Designing an antibody Fv against an archaeal cofactor biosynthesis protein

This site mixed charge with grease: arginines and acidic residues lay close to leucines and valine, so a binder had to satisfy polar groups while covering hydrocarbon. The target was a dinitrogenase iron-molybdenum cofactor biosynthesis domain-containing protein from a Desulfurococcaceae archaeon. All structures and binding effects described here were computed, and none was measured.

Target sequence: MSIAVLTCKGSIVTSYDEAEELVVYDMDSRTVKLLLKKPSSIEVLEDLFEDQGYDFWVFITTSISEYMREVIEYMGVKVQIVRSGSLREVLEELFVL

Starting Fv: VH: QVQLQQPGAELVKPGASVKLSCKASGYTLKRLYMHWVKQRPGHGLEWIGEINLYSGKTNYNEKIQKKATLTADKSSSTAFMQLSSLTSEDSAVYYCARGGGIDTFLVWGAGTTVTVSS VL: DILLTQSPAILSVSPGERVSFSCRASQSVSDFLHWYQQRTNGSPRLLIKYASTLESGIPSRFSGSGSGTDFTLSINSVESEDIANYYCQQTFSAPLTFGSGTKLEIK

This is the structural model for those sequences.
Amino acid sequence: MSIAVLTCKGSIVTSYDEAEELVVYDMDSRTVKLLLKKPSSIEVLEDLFEDQGYDFWVFITTSISEYMREVIEYMGVKVQIVRSGSLREVLEELFVL
Amino acid sequence: QVQLQQPGAELVKPGASVKLSCKASGYTLKRLYMHWVKQRPGHGLEWIGEINLYSGKTNYNEKIQKKATLTADKSSSTAFMQLSSLTSEDSAVYYCARGGGIDTFLVWGAGTTVTVSS
Amino acid sequence: DILLTQSPAILSVSPGERVSFSCRASQSVSDFLHWYQQRTNGSPRLLIKYASTLESGIPSRFSGSGSGTDFTLSINSVESEDIANYYCQQTFSAPLTFGSGTKLEIK
């Protein structure tokens, strides 16, 4: 199961700091699995990555601090920087690539 | 131009099984997702599930009792849906539909009418 | 499951009138909301994708609007060939779901 996590505010993919939600998206079924409030702490974020039993994680945002990037990548999740756009537009670019 | 061919009708007895086919034509089917949709008389449309015709990977509607098993033959570009343990509630028109874009249902078959009666 | 509520169940209008169909989602589906037409004894036909994008080959009298939870399909001048059932569908989360439909009748 290939899972992407996107930082969003409403229907727009944003920076980590601006985001209010994490969208957990299943690239195989092409549907959203979970819509979560952005974690308040690193421990909650770690629990998300460990609890879901997914084989592959990509973390998609428009910008993120070097510190938070290192935290996420230490957990084995690749951080990918994209341009801001609607959730649909960002996802369409991922499938084209 | 893509077309989906489905047989028009199947008459089956309660407790039996039926295997419905959906043959795609018009281009290669790599990365093609095929959806199946049920429509009972007087009811709306109900998504049953999907199959990737290239990989054979399936995703089913987990909110309904499992009646369907989806398979594919990529050499003939044909998707199949087997319905098991049929009852009168399974009498319906069953459509196959091919996705467009990320997941719109762009191309639909004409549907197969399944009638379950003794 | 995301419930899609369509209202009204039946719209009855005269030829040439503007008509609007409502679809409300029980939770946000972003713009992953699509509209289909189904004529009697026909298969569904995609009209509008992603809330507002007209599918190629569909007459320009059809339009869609909305995002999140409230969506509208409109026909700006109804023609007799538009007699059909109209369904909204969400593809935001599994299971994929359709609305209950609105039947368009011409007086």
């Amino acid at each position: 199961m290939s899972i992407a996590v996107l930082t969003c505010k409403g229907s727009i993919v944003t920076s980590y700091d601006e985001a209010e939600e994490l969208v957990v998206y299943d690239m195989d079924s092409r549907t959203v699995k979970l819509l979560l409030k952005k974690p308040s702490s690193i421990e909650v974020l770690e629990d998300l990555f460990e609890d879901q039993g997914y084989d592959f994680w990509v973390f998609i945002t428009t910008s993120i601090s070097e510190y938070m990037r290192e935290v996420i990548e230490y957990m084995g999740v690749k951080v990918q920087i994209v341009r801001s756009g609607s959730l649909r537009e960002v996802l369409e670019e991922l499938f084209v690539l | 131009q893509v077309q989906l061919q489905q047989p028009g009708a199947e008459l089956v007895k309660p407790g039996a099984s039926v295997k419905l086919s959906c043959k795609a034509s018009g281009y290669t089917l790599k990365r093609l997702y095929m959806h199946w949709v049920k429509q009972r008389p007087g009811h709306g449309l109900e998504w049953i599930g999907e199959i990737n015709l290239y990989s054979g990977k399936t995703n089913y509607n987990e909110k309904i009792q499992k009646k369907a098993t989806l398979t594919a033959d990529k050499s003939s570009s044909t998707a199949f849906m087997q319905l098991s343990s049929l009852t009168s509630e399974d009498s319906a028109v069953y459509y196959c539909a091919r996705g467009g874009g990320i997941d719109t249902f762009l191309v639909w078959g004409a549907g197969t009418t399944v009638t379950v009666s003794s | 499951d995301i419930l899609l509520t369509q209202s009204p169940a039946i719209l009855s209008v005269s030829p040439g009138e503007r008509v609007s169909f409502s679809c409300r989602a029980s939770q946000s589906v972003s713009d992953f909301l699509h509209w289909y037409q189904q004529r009697t004894n026909g298969s569904p036909r995609l009209l509008i994708k992603y809330a507002s994008t007209l599918e190629s080959g569909i007459p320009s009298r059809f339009s869609g609007s909305g995002s999140g939870t409230d969506f509208t399909l409109s026909i700006n001048s109804v023609e007799s060939e538009d007699i059909a059932n109209y369904y909204c569908q969400q593809t935001f989360s599994a299971p994929l779901t359709f609305g209950s439909g609105t039947k368009l009748e011409i007086k």

H: and L: mark the binder's heavy and light chains, each numbered sequentially, and target residues carry no prefix. The starting design was the first running best, and each round modified the running best of the time.

Round 1 made L:S30N+L:F32Y, where the serine hydrogen-bonded to S11 and the phenylalanine lay against L87 and R88. Versus the running best, the variant was predicted to be a far weaker binder. It could not be placed reliably on the target. A hydroxyl may have suited the leucine's surroundings poorly, though either substitution could have been responsible.

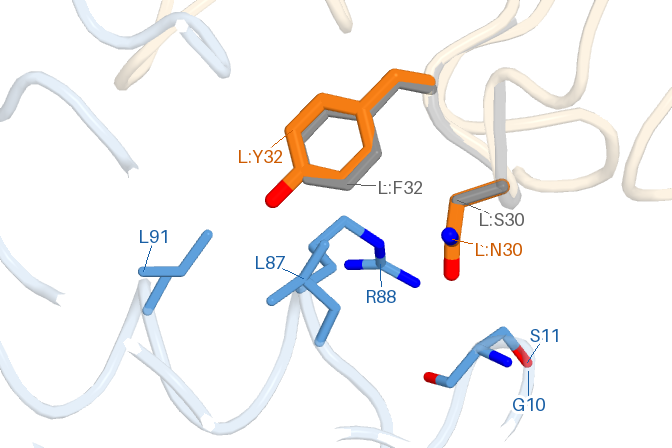
L:F32Y+L:S30N near S11, L87 and R88, with old side chains gray, new ones orange and target residues blue. In every panel, a dashed line is a polar contact in that particular model; a bond that most other predictions lack is treated as absent in the text.

Round 2 tried H:I102F. The isoleucine touched R30, L91 and E92, and its backbone hydrogen-bonded to R30. The substitution was predicted to strengthen binding and was carried forward. The ring gave up R30 but spanned R88, L91, E92 and L97, probably covering more nonpolar surface. H:Y33 gained a hydrogen bond to R30, while the L:S30 bond to S11 and some packing on D28 and S29 disappeared.

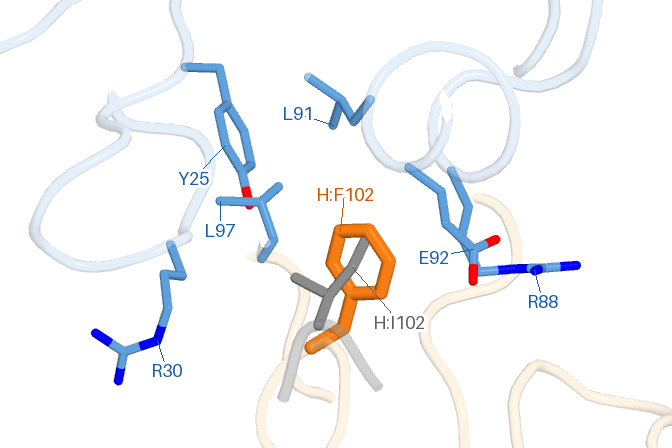
H:I102F among R30, R88, L91, E92 and L97.

Round 3 combined H:E50W+H:F102L, replacing a salt-bridge partner of R30 and the newly placed ring. With these introduced, the model showed far looser binding. No dependable complex emerged, plausibly because a charge pair and aromatic coverage went together.

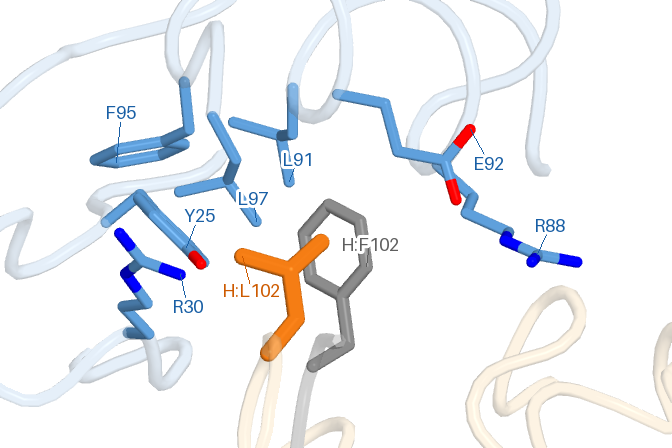
H:F102L beside R88, L91, E92 and L97.

Round 4 made H:G101S+H:D103N. The glycine grazed L97, and the aspartate formed a salt bridge with R30. Following this pair, the target was predicted to be bound far better, and both were kept. The serine still only grazed L97, but the asparagine packed against R30 and hydrogen-bonded to it and to the backbone of S29 and R30. An amide can donate to backbone carbonyls as a carboxylate cannot, a possible explanation, although neither substitution was tested alone. H:K57 regained its packing on D28, while H:Y33 lost its hydrogen bond and L:F92 its contact with L35.

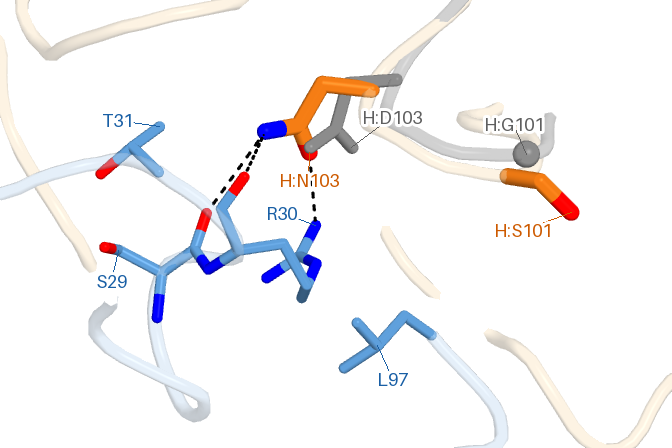
H:D103N+H:G101S with S29, R30, T31 and L97.

Round 5 tried L:S93P, at a serine that only brushed T31 and V32. Versus the running best, this was computed to be a far weaker binder. The contacts were unchanged and did not explain it, though proline may have strained the loop beside L:F92.

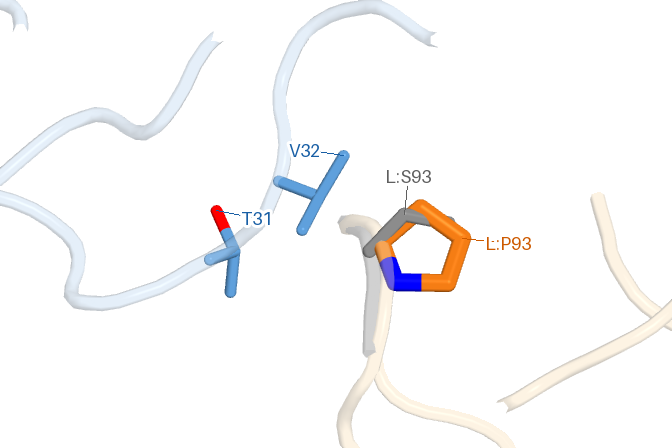
L:S93P beside T31 and V32.

Round 6 tried H:Y33F, on a ring resting against R30. It was predicted to leave binding about unchanged and was not adopted. Phenylalanine packed the same way, suggesting that the hydroxyl added little.

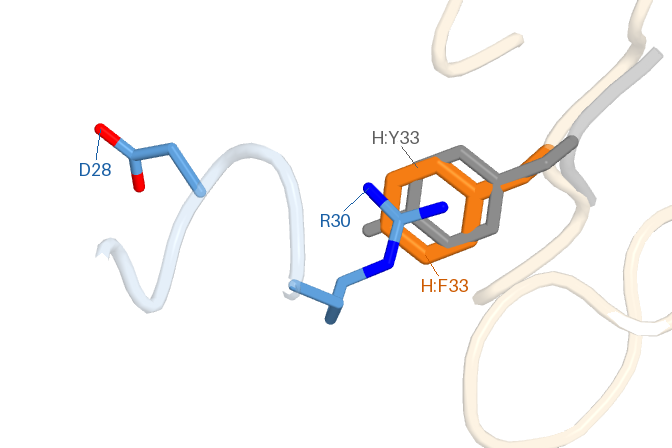
H:Y33F near D28 and R30.

Round 7 made L:Y50I+L:F92I. The tyrosine leaned on R88, and the phenylalanine packed against V32, with a hydrogen bond between their backbones. The prediction was far looser binding, with no trustworthy placement. Branched side chains may have been poor stand-ins for one or both flat rings.

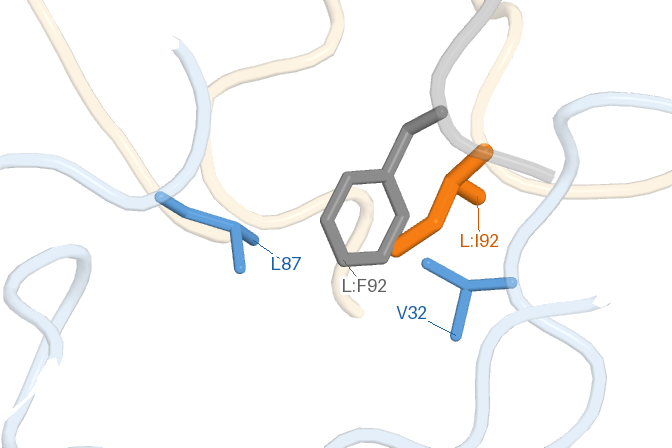
L:F92I near V32 and L87.

Round 8 paired H:F102R+L:S93N, changing the ring over L91 and L97 and the serine bordering T31 and V32. The target was then predicted to be bound far worse. The complex was too uncertain to read, but a positive charge among leucines and near R88 seemed a likely liability.

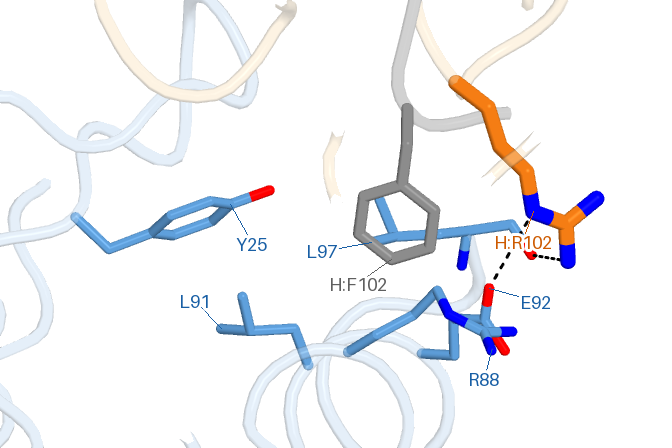
H:F102R among R88, L91, E92 and L97.

Round 9 made L:D31F+L:S93D. The aspartate packed against R88 and formed a salt bridge with it, while the serine made only glancing contact. Versus the running best, the variant was modelled as a far weaker binder. No reliable arrangement was found, and losing the charge pair was one plausible cause.

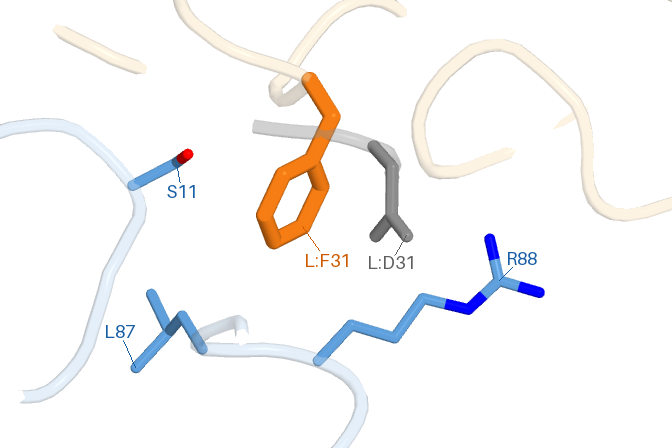
L:D31F near S11, L87 and R88.

Round 10 changed that same R88 partner alone, with L:D31S. This was predicted to weaken binding greatly, and the binder's position was again uncertain. Since serine adds no bulk, the missing carboxylate was the likeliest reason.

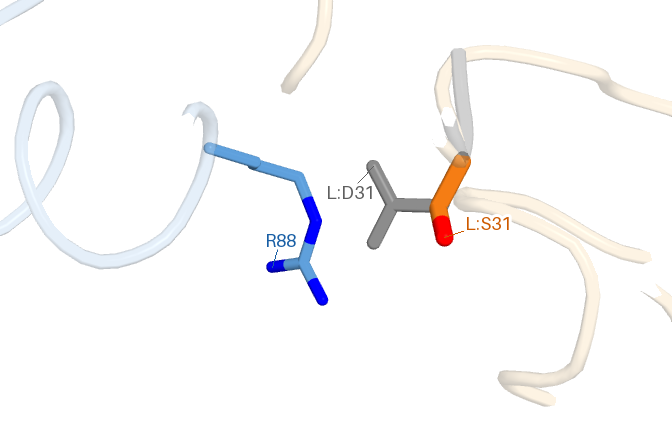
L:D31S beside R88, with the variant overlaid on the earlier design's pose.

Round 11 combined H:E50S+H:F102Y, altering the glutamate paired with R30 and the ring spanning R88, L91, E92 and L97. The computation gave far looser binding and no credible complex. The lost salt bridge, a hydroxyl among leucines, or both may have been to blame.

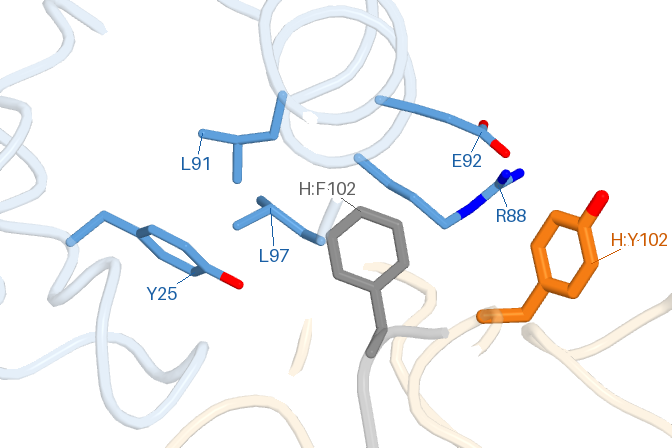
H:F102Y near R88, L91 and L97, with the variant overlaid on the earlier design's pose.

Round 12 made H:E50Y+H:N59Q, at the same glutamate and at an asparagine skimming D28 and S29. Afterwards the target was expected to be bound far worse. The tyrosine packed on S29, which the glutamine scarcely reached. New hydrogen bonds, from H:Y33 to the D28 backbone and from the H:G100 backbone to R30, apparently could not make up for the salt bridge.

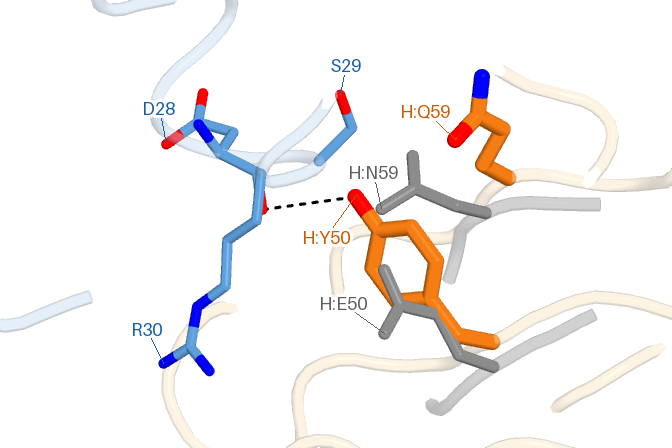
H:E50Y+H:N59Q with D28, S29 and R30.

Round 13 made L:F32Y+L:F92L, changing the rings that covered L87 and R88, and V32, respectively. Versus the running best, this was predicted to be a far weaker binder, and its placement was unresolved. The tyrosine recalled round 1 and the lost ring round 7, so either could have mattered.

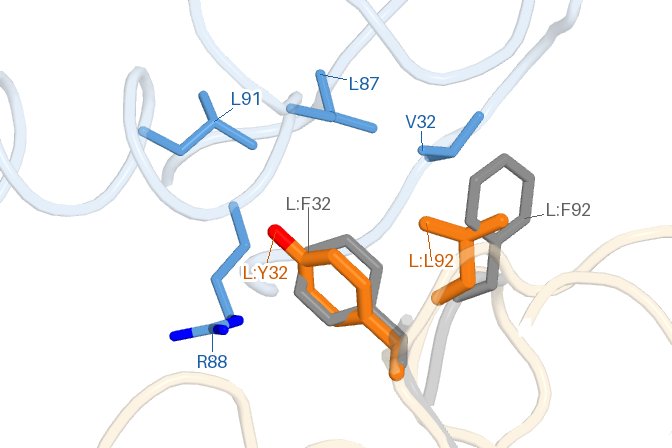
L:F32Y+L:F92L with V32, L87, R88 and L91.

Round 14 tried L:T91Y, where threonine lightly touched R30 and T31. It was predicted to weaken binding greatly. Tyrosine added only a faint contact with R88. The contacts offered no explanation, though its bulk may have disturbed neighboring loops.

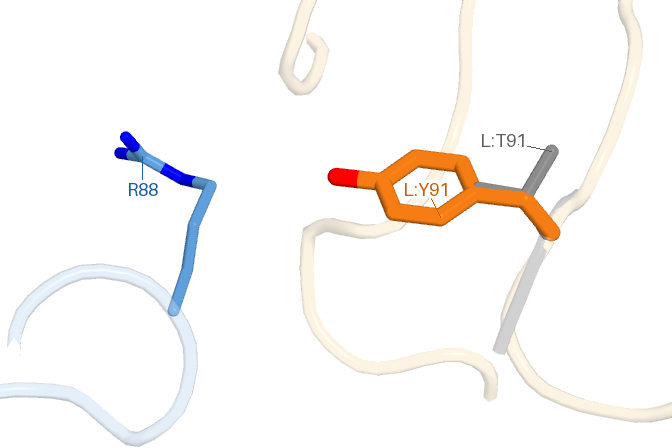
L:T91Y near R88.

Round 15 combined H:F102W+H:N103I, replacing the ring over the leucines and the amide bonded to S29 and R30. The model showed far looser binding. Tryptophan packed only on E92, and isoleucine touched R30 without hydrogen bonds. Both losses probably counted, despite a new bond from L:S93 to the V32 backbone.

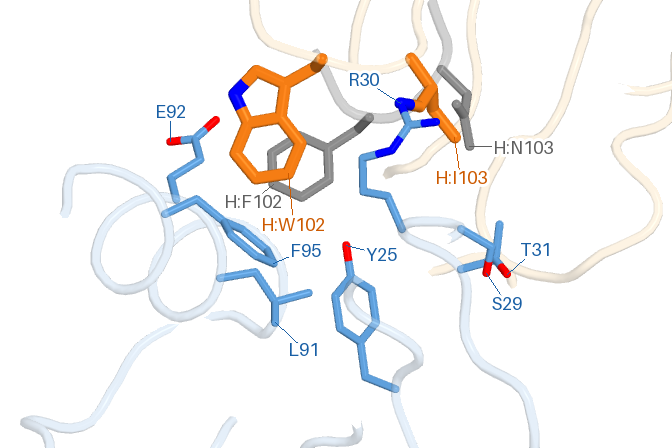
H:F102W+H:N103I with S29, R30, L91 and E92.

Round 16 made H:N103Q+L:D31E, lengthening that amide and the acid paired with R88. Following these substitutions, the target was predicted to be bound far worse. Glutamine kept the backbone bonds but lost the other hydrogen bond to R30. Glutamate kept the salt bridge and bonded to S86, and H:R31 packed on V96. The contacts explained little of the drop, but longer side chains may have cost more to immobilize.

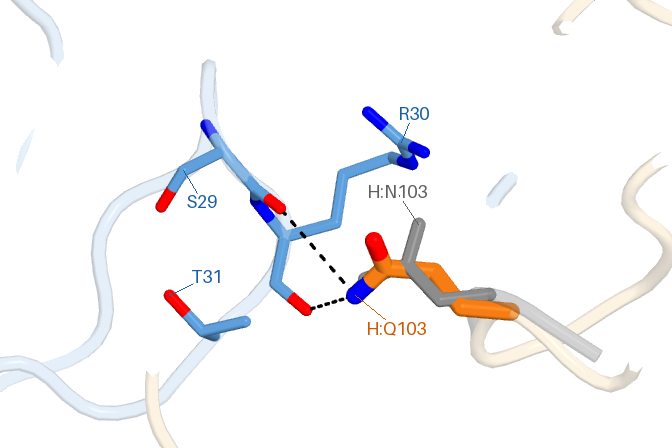
H:N103Q beside S29, R30 and T31.

Round 17 paired H:Y33R+L:L96F. The tyrosine lay against R30, and the leucine just reached T31. Versus the running best, the variant was computed to be a far weaker binder. It had no convincing placement, perhaps because the new arginine repelled R30.

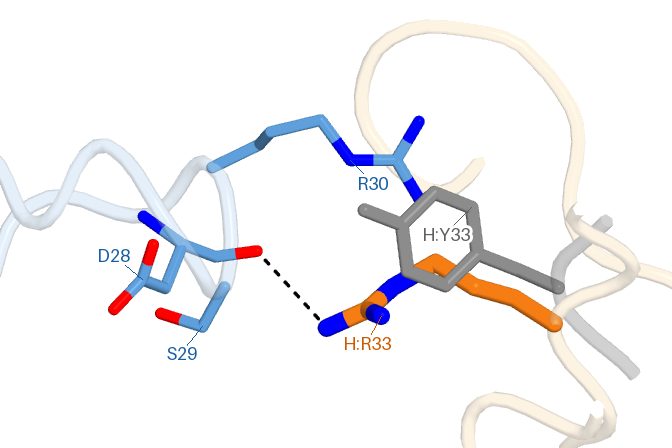
H:Y33R near D28, S29 and R30.

Round 18 made H:R31N+L:S30H. The arginine brushed V96 and L97, and the serine by then only grazed S11 and L87. The pair was predicted to strengthen binding and was kept. Histidine packed against S11 and L87, asparagine remained marginal at L97, and H:N59 gained a hydrogen bond to D28. Fuller packing by the imidazole may have helped, but its share was not isolated.

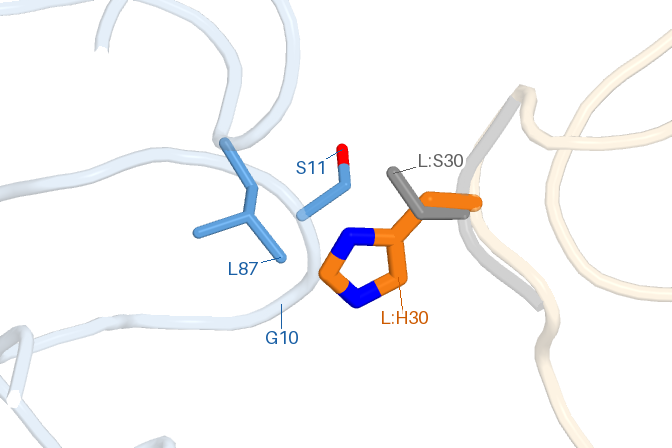
L:S30H beside G10, S11 and L87.

That design was the overall best, carrying H:R31N+H:G101S+H:I102F+H:D103N+L:S30H. It was predicted to bind far better than the start, with a confidently modelled interface.

Final Fv: VH: QVQLQQPGAELVKPGASVKLSCKASGYTLKNLYMHWVKQRPGHGLEWIGEINLYSGKTNYNEKIQKKATLTADKSSSTAFMQLSSLTSEDSAVYYCARGGSFNTFLVWGAGTTVTVSS VL: DILLTQSPAILSVSPGERVSFSCRASQSVHDFLHWYQQRTNGSPRLLIKYASTLESGIPSRFSGSGSGTDFTLSINSVESEDIANYYCQQTFSAPLTFGSGTKLEIK

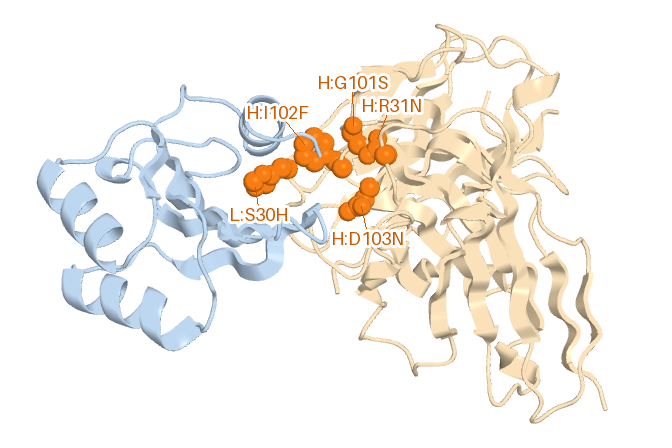
The final complex, with the target pale blue, the binder pale orange and side chains changed from the start as orange spheres.

The predictions favored a binder built around the target's two arginines. At R30 they favored an acid at H:50, a short amide at H:103 reaching the backbone, and a ring at H:33, with or without its hydroxyl. At R88 they favored aspartate at L:31, supported by rings at L:32 and L:50. Phenylalanine suited the nonpolar patches, with H:102 over L91 and L97, L:32 on L87, and L:92 on V32 and L35. At the edges, histidine at L:30 covered S11 and L87, while H:K57 and H:N59 engaged D28.

The clearest things to avoid, each tested alone, were serine at L:31, proline at L:93 and tyrosine at L:91. Paired substitutions also argued, less directly, against removing the H:50 acid, replacing the phenylalanines, lengthening the short polar side chains, or placing positive charge beside either arginine.